The target is an anti-sigma factor antagonist from Comamonadaceae.

Target sequence: MFTHEAIENGEIIALQGQINSGNAAEAENELAATLDRGVSRLILDCSQLSYISSAGLRVILILAKRSRASAAKLVLFGMQPSVREVFAISGFLAILQVVESREEALELALA

Starting minibinder: DEDEALDKFFEILSEIIFLYLEYRRAKKKAKKNPKPKPKLPKIIEELKKEILELLKELIKIVDKYGSDFFLVKIVQFWFILFNDDQ

A model of the two together, with the target as the first chain:
Amino acid sequence: MFTHEAIENGEIIALQGQINSGNAAEAENELAATLDRGVSRLILDCSQLSYISSAGLRVILILAKRSRASAAKLVLFGMQPSVREVFAISGFLAILQVVESREEALELALA
Amino acid sequence: DEDEALDKFFEILSEIIFLYLEYRRAKKKAKKNPKPKPKLPKIIEELKKEILELLKELIKIVDKYGSDFFLVKIVQFWFILFNDDQ
């Protein structure tokens, strides 16, 4: 469903297309499996993500909870304006680390 | 259970997001036009009331199923945002 790139003790996962009620369970399973391997960091590349529903926001919440529980860093970057607005008005920017670029995300996750 | 609570939370949150976008659009219209259409102030007030009722339902969910750190933060964000828009 998504593209995975290995980094030191973690992954960059490129989200793409839409995350909606029809595919949210598959998205959750794929993203949670990476955290379940005990990584120290997970970076989500949102640059190709065009749409996220409330079901998709639920997936992100579960990832945030799991990453906090395992002391893994979760960083998102590259949100398109429409997706960023959904995160902003849903209150998710208050609970996530969201930056503009891959470089910024790597600096935060690798620190 | 917790899964049912999260499903309900995000169902209500989705409705709040939709209504808030309509509320912001209506308020933007009112600010742009010093003599807005007669029904616009009533529409804004009705949207505000509906959002507040849904926020109260979110609070009940957070309280009933253990005050999850992230859910509390999301609800607190909404109260700050909505008060700032008053």
């Amino acid at each position: 469903m998504f593209t995975h790139e290995a980094i030191e003790n973690g992954e960059i996962i490129a989200l793409q297309g839409q995350i909606n009620s029809g595919n949210a369970a598959e998205a959750e399973n794929e993203l949670a499996a990476t955290l379940d391997r005990g990584v120290s960091r997970l970076i989500l590349d949102c640059s190709q993500l065009s749409y996220i529903s409330s079901a998709g926001l639920r997936v992100i919440l579960i990832l945030a909870k799991r990453s906090r529980a395992s002391a893994a860093k979760l960083v998102l970057f590259g949100m398109q304006p429409s997706v960023r607005e959904v995160f902003a008005i849903s209150g998710f920017l208050a609970i996530l680390q969201v930056v503009e670029s891959r470089e910024e995300a790597l600096e935060l996750a690798l620190a | 259970d917790e899964d049912e609570a999260l499903d309900k939370f995000f169902e209500i949150l989705s409705e709040i997001i939709f209504l808030y976008l309509e509320y912001r659009r209506a308020k933007k219209k009112a600010k742009k036009n010093p003599k807005p259409k007669p029904k616009l102030p009533k529409i804004i007030e009705e949207l505000k009331k509906e959002i507040l009722e849904l926020l109260k339902e979110l609070i009940k969910i957070v309280d009933k199923y253990g005050s999850d750190f992230f859910l509390v933060k999301i609800v607190q964000f909404w109260f700050i945002l909505f008060n700032d828009d008053q």

Every structure and binding outcome described here is a computer prediction, not a measurement.

## Round 1: positions 14, 72 and 77

S14G+V72I+F77Y performs on a par with the starting design in silico, so the start remains the incumbent. Binder Y77 keeps the phenylalanine's contacts with target I89, S90 and G91 and adds a hydrogen bond to the backbone of target A88. Binder F10 also gains a backbone hydrogen bond to target S54. Position 14 only grazes the target either way, and position 72 stays clear of it. The added bonds bring no net predicted benefit.

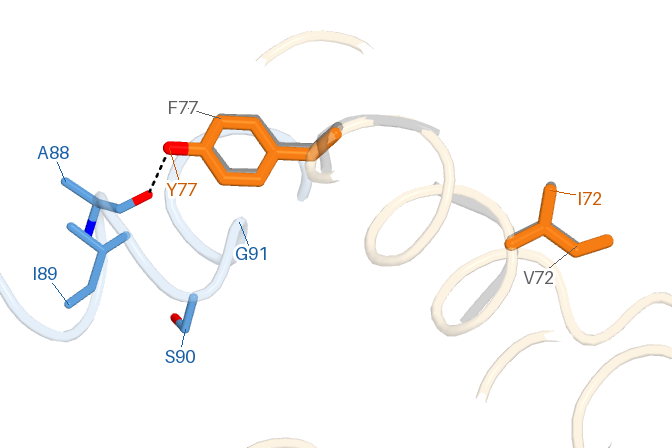
F77Y and V72I with target A88, I89, S90 and G91, showing old side chains in gray, new ones in orange and target residues in blue. In every panel, a dashed line is a polar contact in that particular model; the discussion ignores those that don't recur across predictions.

## Round 2: positions 6, 69 and 74

L6E+F69E+I74Y underperforms the incumbent by a wide margin in silico and yields no reliable complex. In the incumbent, binder L6 lies against target R58, binder F69 against target R68, and binder I74 against target F92 and I95. Glutamates might seem suited to arginines, but they sacrifice nonpolar surface, and tyrosine may crowd the hydrophobic site of I74.

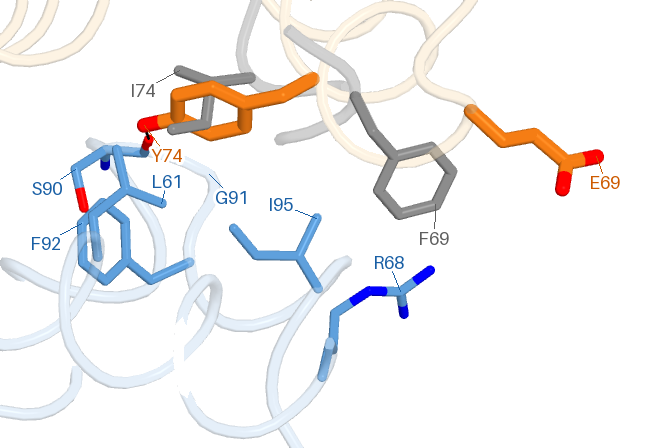
I74Y and F69E with target L61, R68, F92 and I95.

## Round 3: positions 28, 70 and 78

K28R+F70D+W78A greatly outperforms the incumbent in silico and replaces it. Binder F70 lay across target L61, A64, K65, R68 and I95. D70 still touches L61 and I95 but forms salt bridges with K65 and R68, a plausible advantage at this positively charged rim.

Binder W78 rested on target I89, whereas A78 only skims that region, and binder R28 just reaches target E85. Helix 1 also changes its contacts: L13 meets target S90, I17 trades target I89 for V86, and L21 adds target E85. Binder F69 leaves target R68. Removing the tryptophan may allow this resettling, though the three substitutions cannot be credited separately.

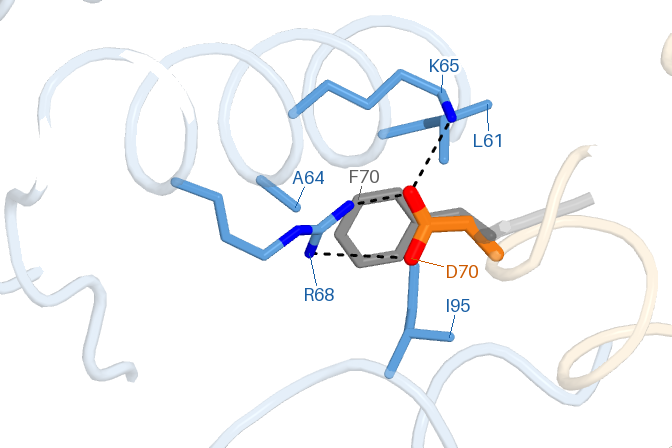
F70D with target L61, A64, K65, R68 and I95.

## Round 4: positions 13 and 24

L13W+R24N heavily underperforms in silico, with no dependable binding mode. Asparagine cannot reproduce the salt bridge from binder R24 to target E85, and tryptophan may fit poorly where binder L13 meets target S90.

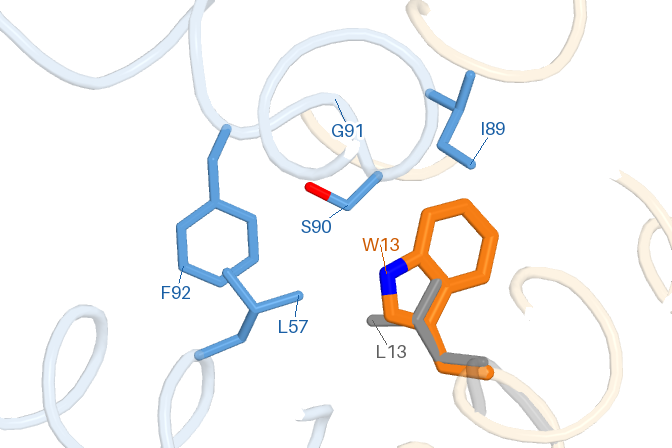
L13W with target L57, I89, S90, G91 and F92.

## Round 5: positions 10, 21 and 78

F10Y+L21T+A78G also underperforms by a large margin in silico. Binder F10 nestles among target S54, L57, R58, L61 and F92. Y10 keeps S54, with a backbone hydrogen bond, and R58, but loses the hydrophobic partners, perhaps because its hydroxyl is costly to bury. Binder T21 no longer reaches target E85 or I89, and G78 may loosen its helix. Binder L6, R24 and L81 lose packing too.

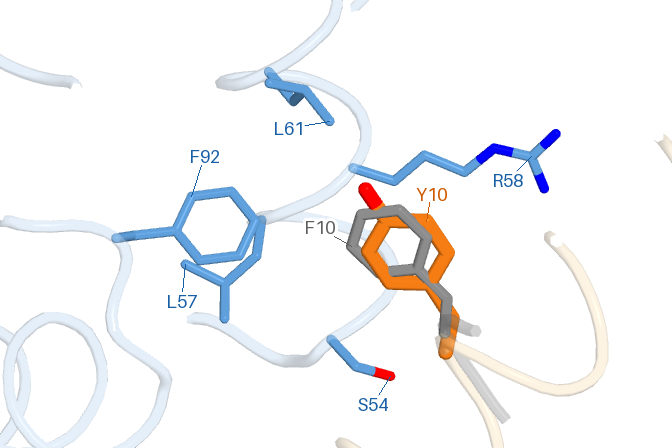
F10Y with target S54, L57, R58, L61 and F92.

## Round 6: positions 6, 13 and 74

With L6F+L13F+I74V, the design underperforms severely in silico and cannot be placed with confidence. All three positions stay hydrophobic, which suggests that shape matters. Rings replace the binder leucines facing target R58 and S90, while valine shortens the side chain lying against target G91, F92 and I95.

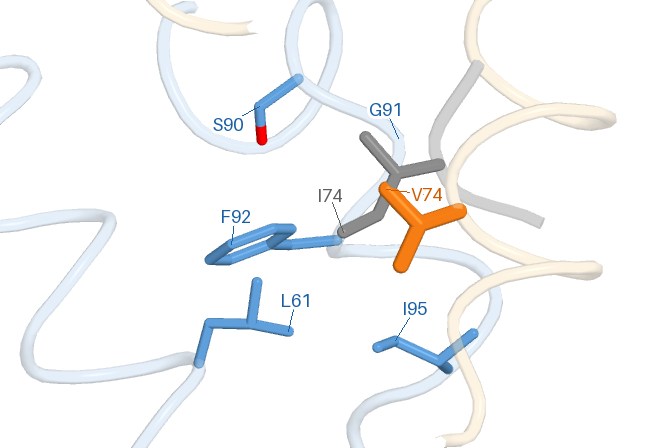
I74V with target L61, G91, F92 and I95.

## Round 7: positions 10, 24 and 68

F10L+R24Q+D68Q underperforms sharply in silico, leaving the docking uncertain. The glutamines remove the charges that pair binder R24 with target E85 and binder D68 with target K65. Leucine, meanwhile, may underfill the site of binder F10.

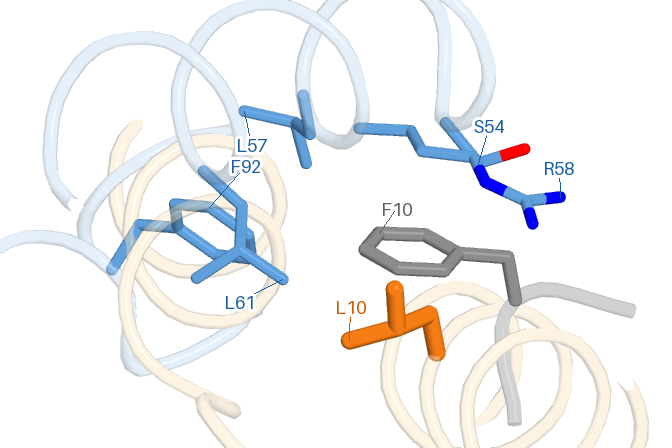
F10L, overlaid on the incumbent's pose, with target S54, L57, R58, L61 and F92.

## Round 8: positions 70 and 77

D70A+F77I greatly underperforms in silico, and no trustworthy complex emerges. Alanine gives up the salt bridges from binder D70 to target K65 and R68. Isoleucine removes the flat ring that binder F77 lays over target G91 and A94. Either loss could be responsible.

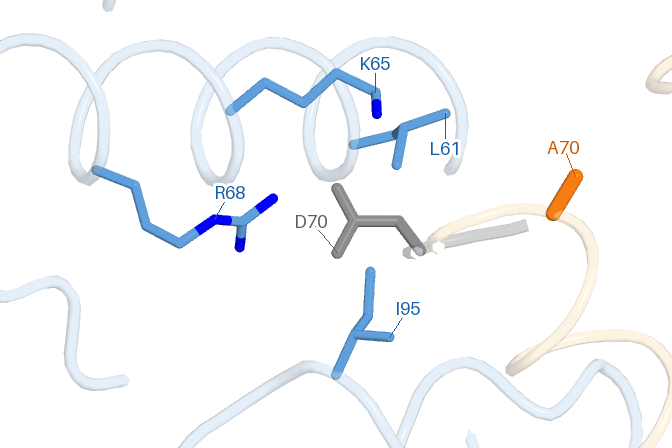
D70A, overlaid on the incumbent's pose, with target L61, K65, R68 and I95.

## Round 9: positions 10 and 14

F10H+S14N underperforms by a wide margin in silico, again without a settled binding mode. Histidine keeps a ring at binder position 10, but a smaller, polar one that probably suits target L57, L61 and F92 poorly. Asparagine adds bulk where binder S14 only brushes target S54.

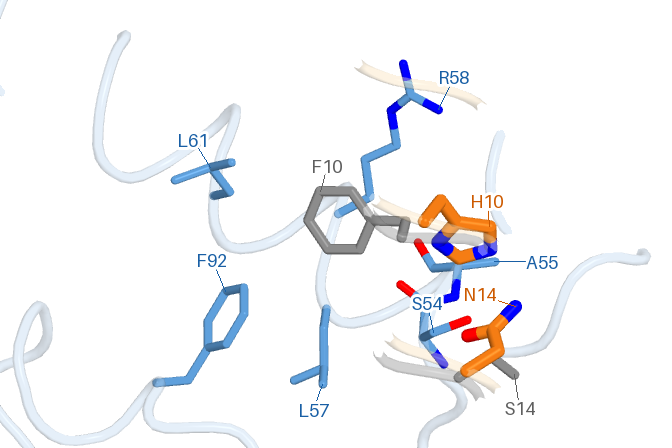
F10H and S14N, overlaid on the incumbent's pose, with target S54, L57, R58, L61 and F92.

## Round 10: positions 6, 20 and 77

Next, L6I+Y20F+F77L heavily underperforms in silico. Binder I6 loses the leucine's contact with target R58 and merely grazes target K65. Binder L77 keeps target G91 but not A94, and binder L81 slips off target I89. Binder position 20 touches I89 with or without its hydroxyl, so the lost contacts point more toward the other two substitutions.

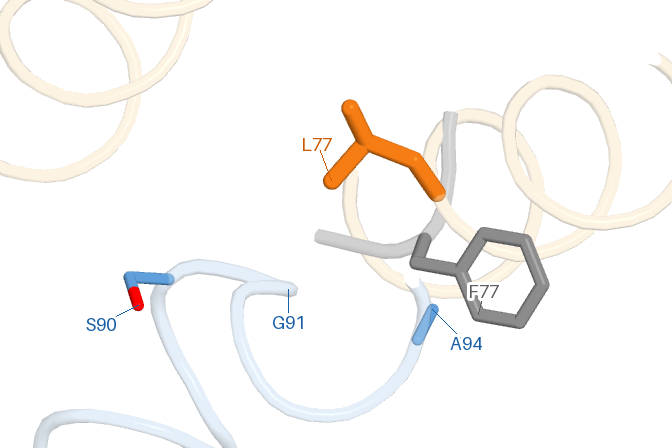
F77L with target S90, G91 and A94.

## Round 11: positions 18 and 50

F18V+E50R outperforms the incumbent in silico and takes its place. Neither binder position contacts the target consistently, before or after, so the contacts do not explain the gain. An effect on the binder's own fold or charge is possible.

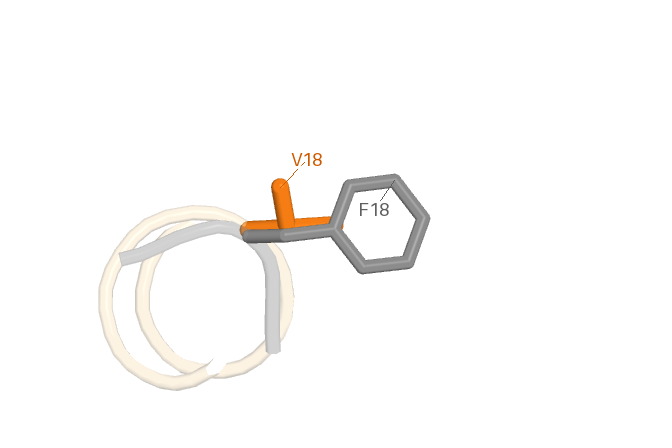
F18V, with no target residue near enough to be drawn.

## Round 12: positions 13, 14 and 73

L13Y+S14T+K73F underperforms the new incumbent severely in silico and gives no reliable complex. Like tryptophan and phenylalanine before it, tyrosine may be too bulky where binder L13 meets target S90. Binder T14 adds a branch near target S54, and F73 replaces the flexible lysine lying along target I95.

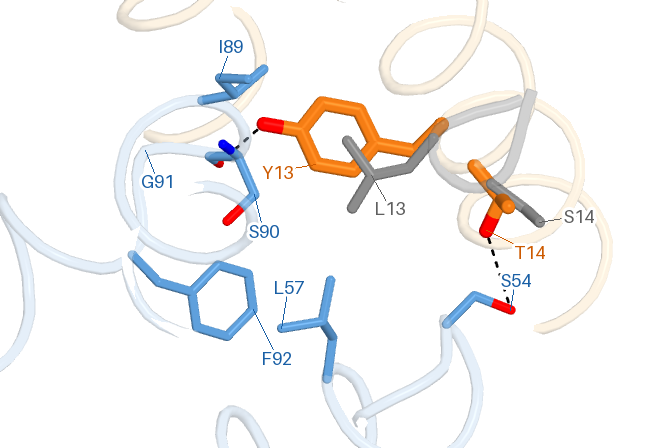
L13Y and S14T with target S54, L57, I89, S90 and F92.

## Round 13: positions 69, 79 and 85

F69T+F79T+D85A underperforms in silico. None of these binder positions holds a lasting contact with the target in either design, so the interface offers no explanation. Exchanging two phenylalanines for threonine, a weak helix former, might destabilize helix 3.

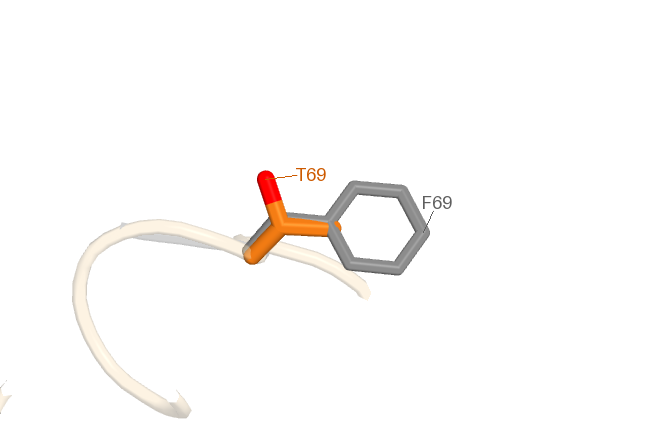
F69T, with no target residue within drawing range.

## Round 14: positions 39 and 81

K39L+L81A likewise underperforms in silico. Binder L81 covers target A88 and I89, whereas alanine only brushes A88, and binder F77 loses a contact with target L93. Binder position 39 stays off the interface, making the lost hydrophobic cover the likelier cause.

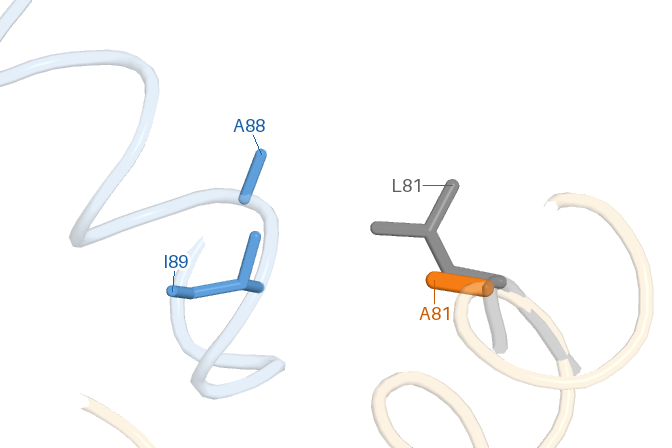
L81A with target A88 and I89.

## Round 15: positions 10, 68 and 81

F10Y+D68S+L81Q underperforms by a large margin in silico, with its placement unresolved. Tyrosine again brings a hydroxyl to the site of binder F10. Serine removes the salt bridge from binder D68 to target K65, and glutamine offers a polar amide where binder L81 covers target A88 and I89.

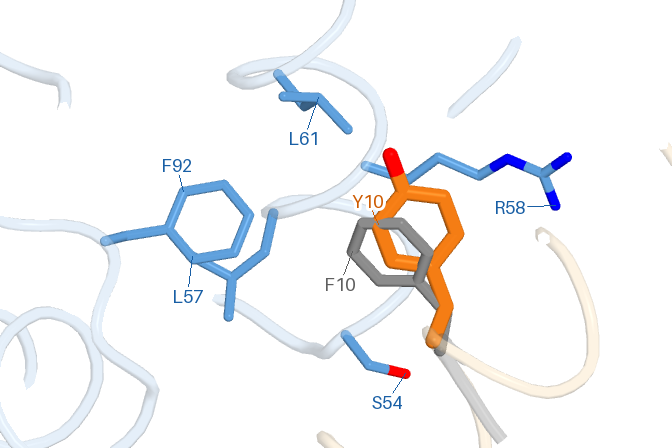
F10Y, overlaid on the incumbent's pose, with target S54, L57, R58, L61 and F92.

## Round 16: positions 17, 78 and 81

I17W+A78D+L81K greatly underperforms in silico, despite making new contacts. Binder W17 keeps target V86 and reaches S53, S54 and I89, but gives up S90. Binder D78 hydrogen-bonds to the backbone of target G91, and binder K81 retains target I89 but not A88. Binder L21 and F77 lose target E85 and L93, respectively. Extra bulk and partly buried charges may cost more than the new contacts return.

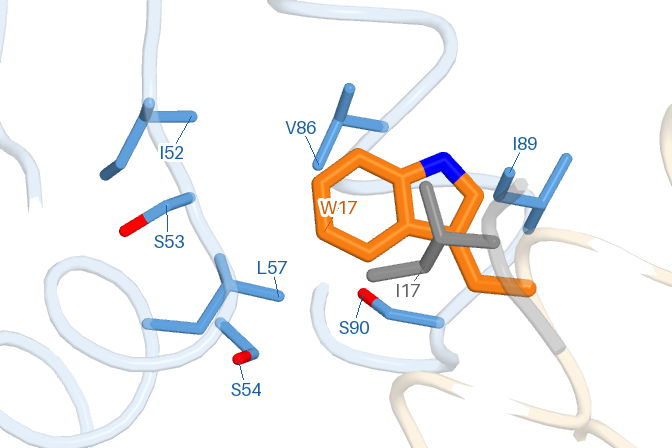
I17W with target S53, S54, V86, I89 and S90.

## Round 17: positions 10 and 74

F10L+I74F underperforms sharply in silico and finds no convincing docked position. Binder positions 10 and 74 both touch target F92, yet moving the aromatic ring from one to the other does not preserve the predicted fit. Each site appears to need its own shape.

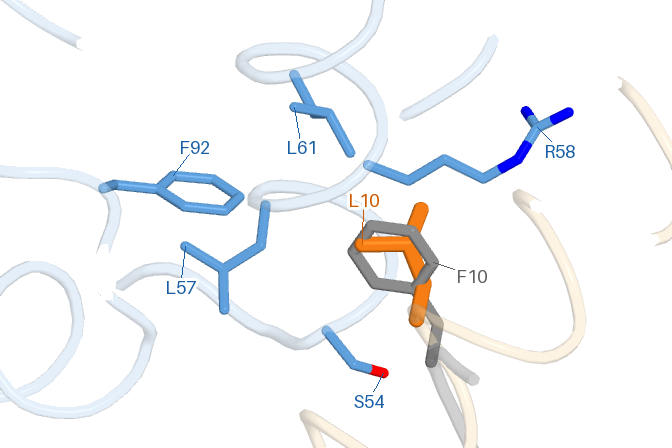
F10L with target S54, L57, R58, L61 and F92.

## Round 18: positions 10, 13 and 78

F10L+L13K+A78P heavily underperforms in silico, and the complex is again uncertain. Besides losing the ring of binder F10, it puts a charge where binder L13 meets target S90 and a proline into helix 3, which probably distorts it.

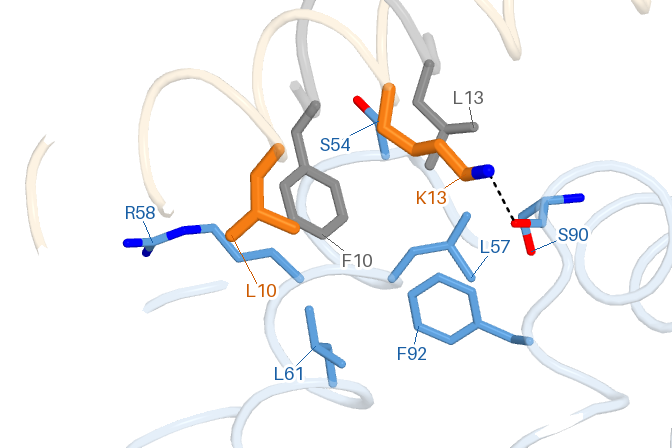
F10L and L13K with target S54, L57, R58, L61, S90 and F92.

## The resulting design

The best design comes from round 11 and carries F18V+K28R+E50R+F70D+W78A. It greatly outperforms the start in silico, and its interface is predicted with confidence.

Final sequence: DEDEALDKFFEILSEIIVLYLEYRRAKRKAKKNPKPKPKLPKIIEELKKRILELLKELIKIVDKYGSDFDLVKIVQFAFILFNDDQ

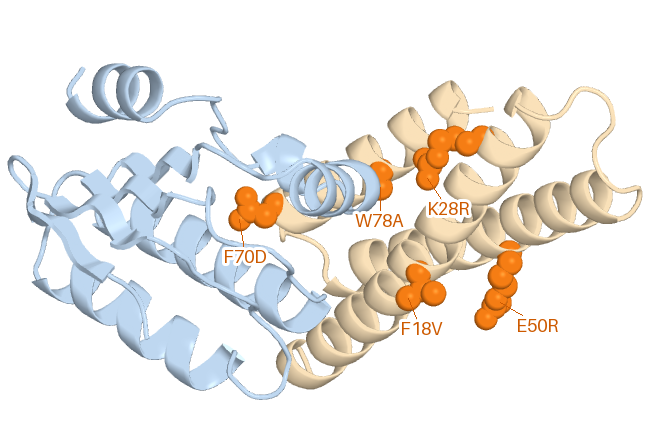
The final complex, with the target in pale blue, the binder in pale orange and side chains that differ from the start as orange spheres.

## What this target wants

The predictions favor a closely fitted hydrophobic center supplied by binder helices 1 and 3. Phenylalanine at 10 sits among target L57, L61 and F92, and isoleucine at 74 meets target G91, F92 and I95. An aromatic ring at 77 covers target G91, L93 and A94. Binder leucines at 6, 13, 21 and 81, with I17, Y20 and K73, extend this surface over target R58, the stretch from E85 to S90, and I95.

Around that center, the predictions favor complementary charges: binder D7 with target R58, binder R24 with target E85, binder D68 with target K65, and binder D70 with target K65 and R68. Alanine at binder position 78 accompanies the largest gain.

Changes to avoid in the binder include tyrosine, histidine or leucine at 10, aromatics or lysine at 13, resizing I74, aliphatic replacements at 77, small or polar residues at 81, and neutralizing the salt bridges. Because every substitution is tested alongside others, these are predicted trends rather than isolated effects.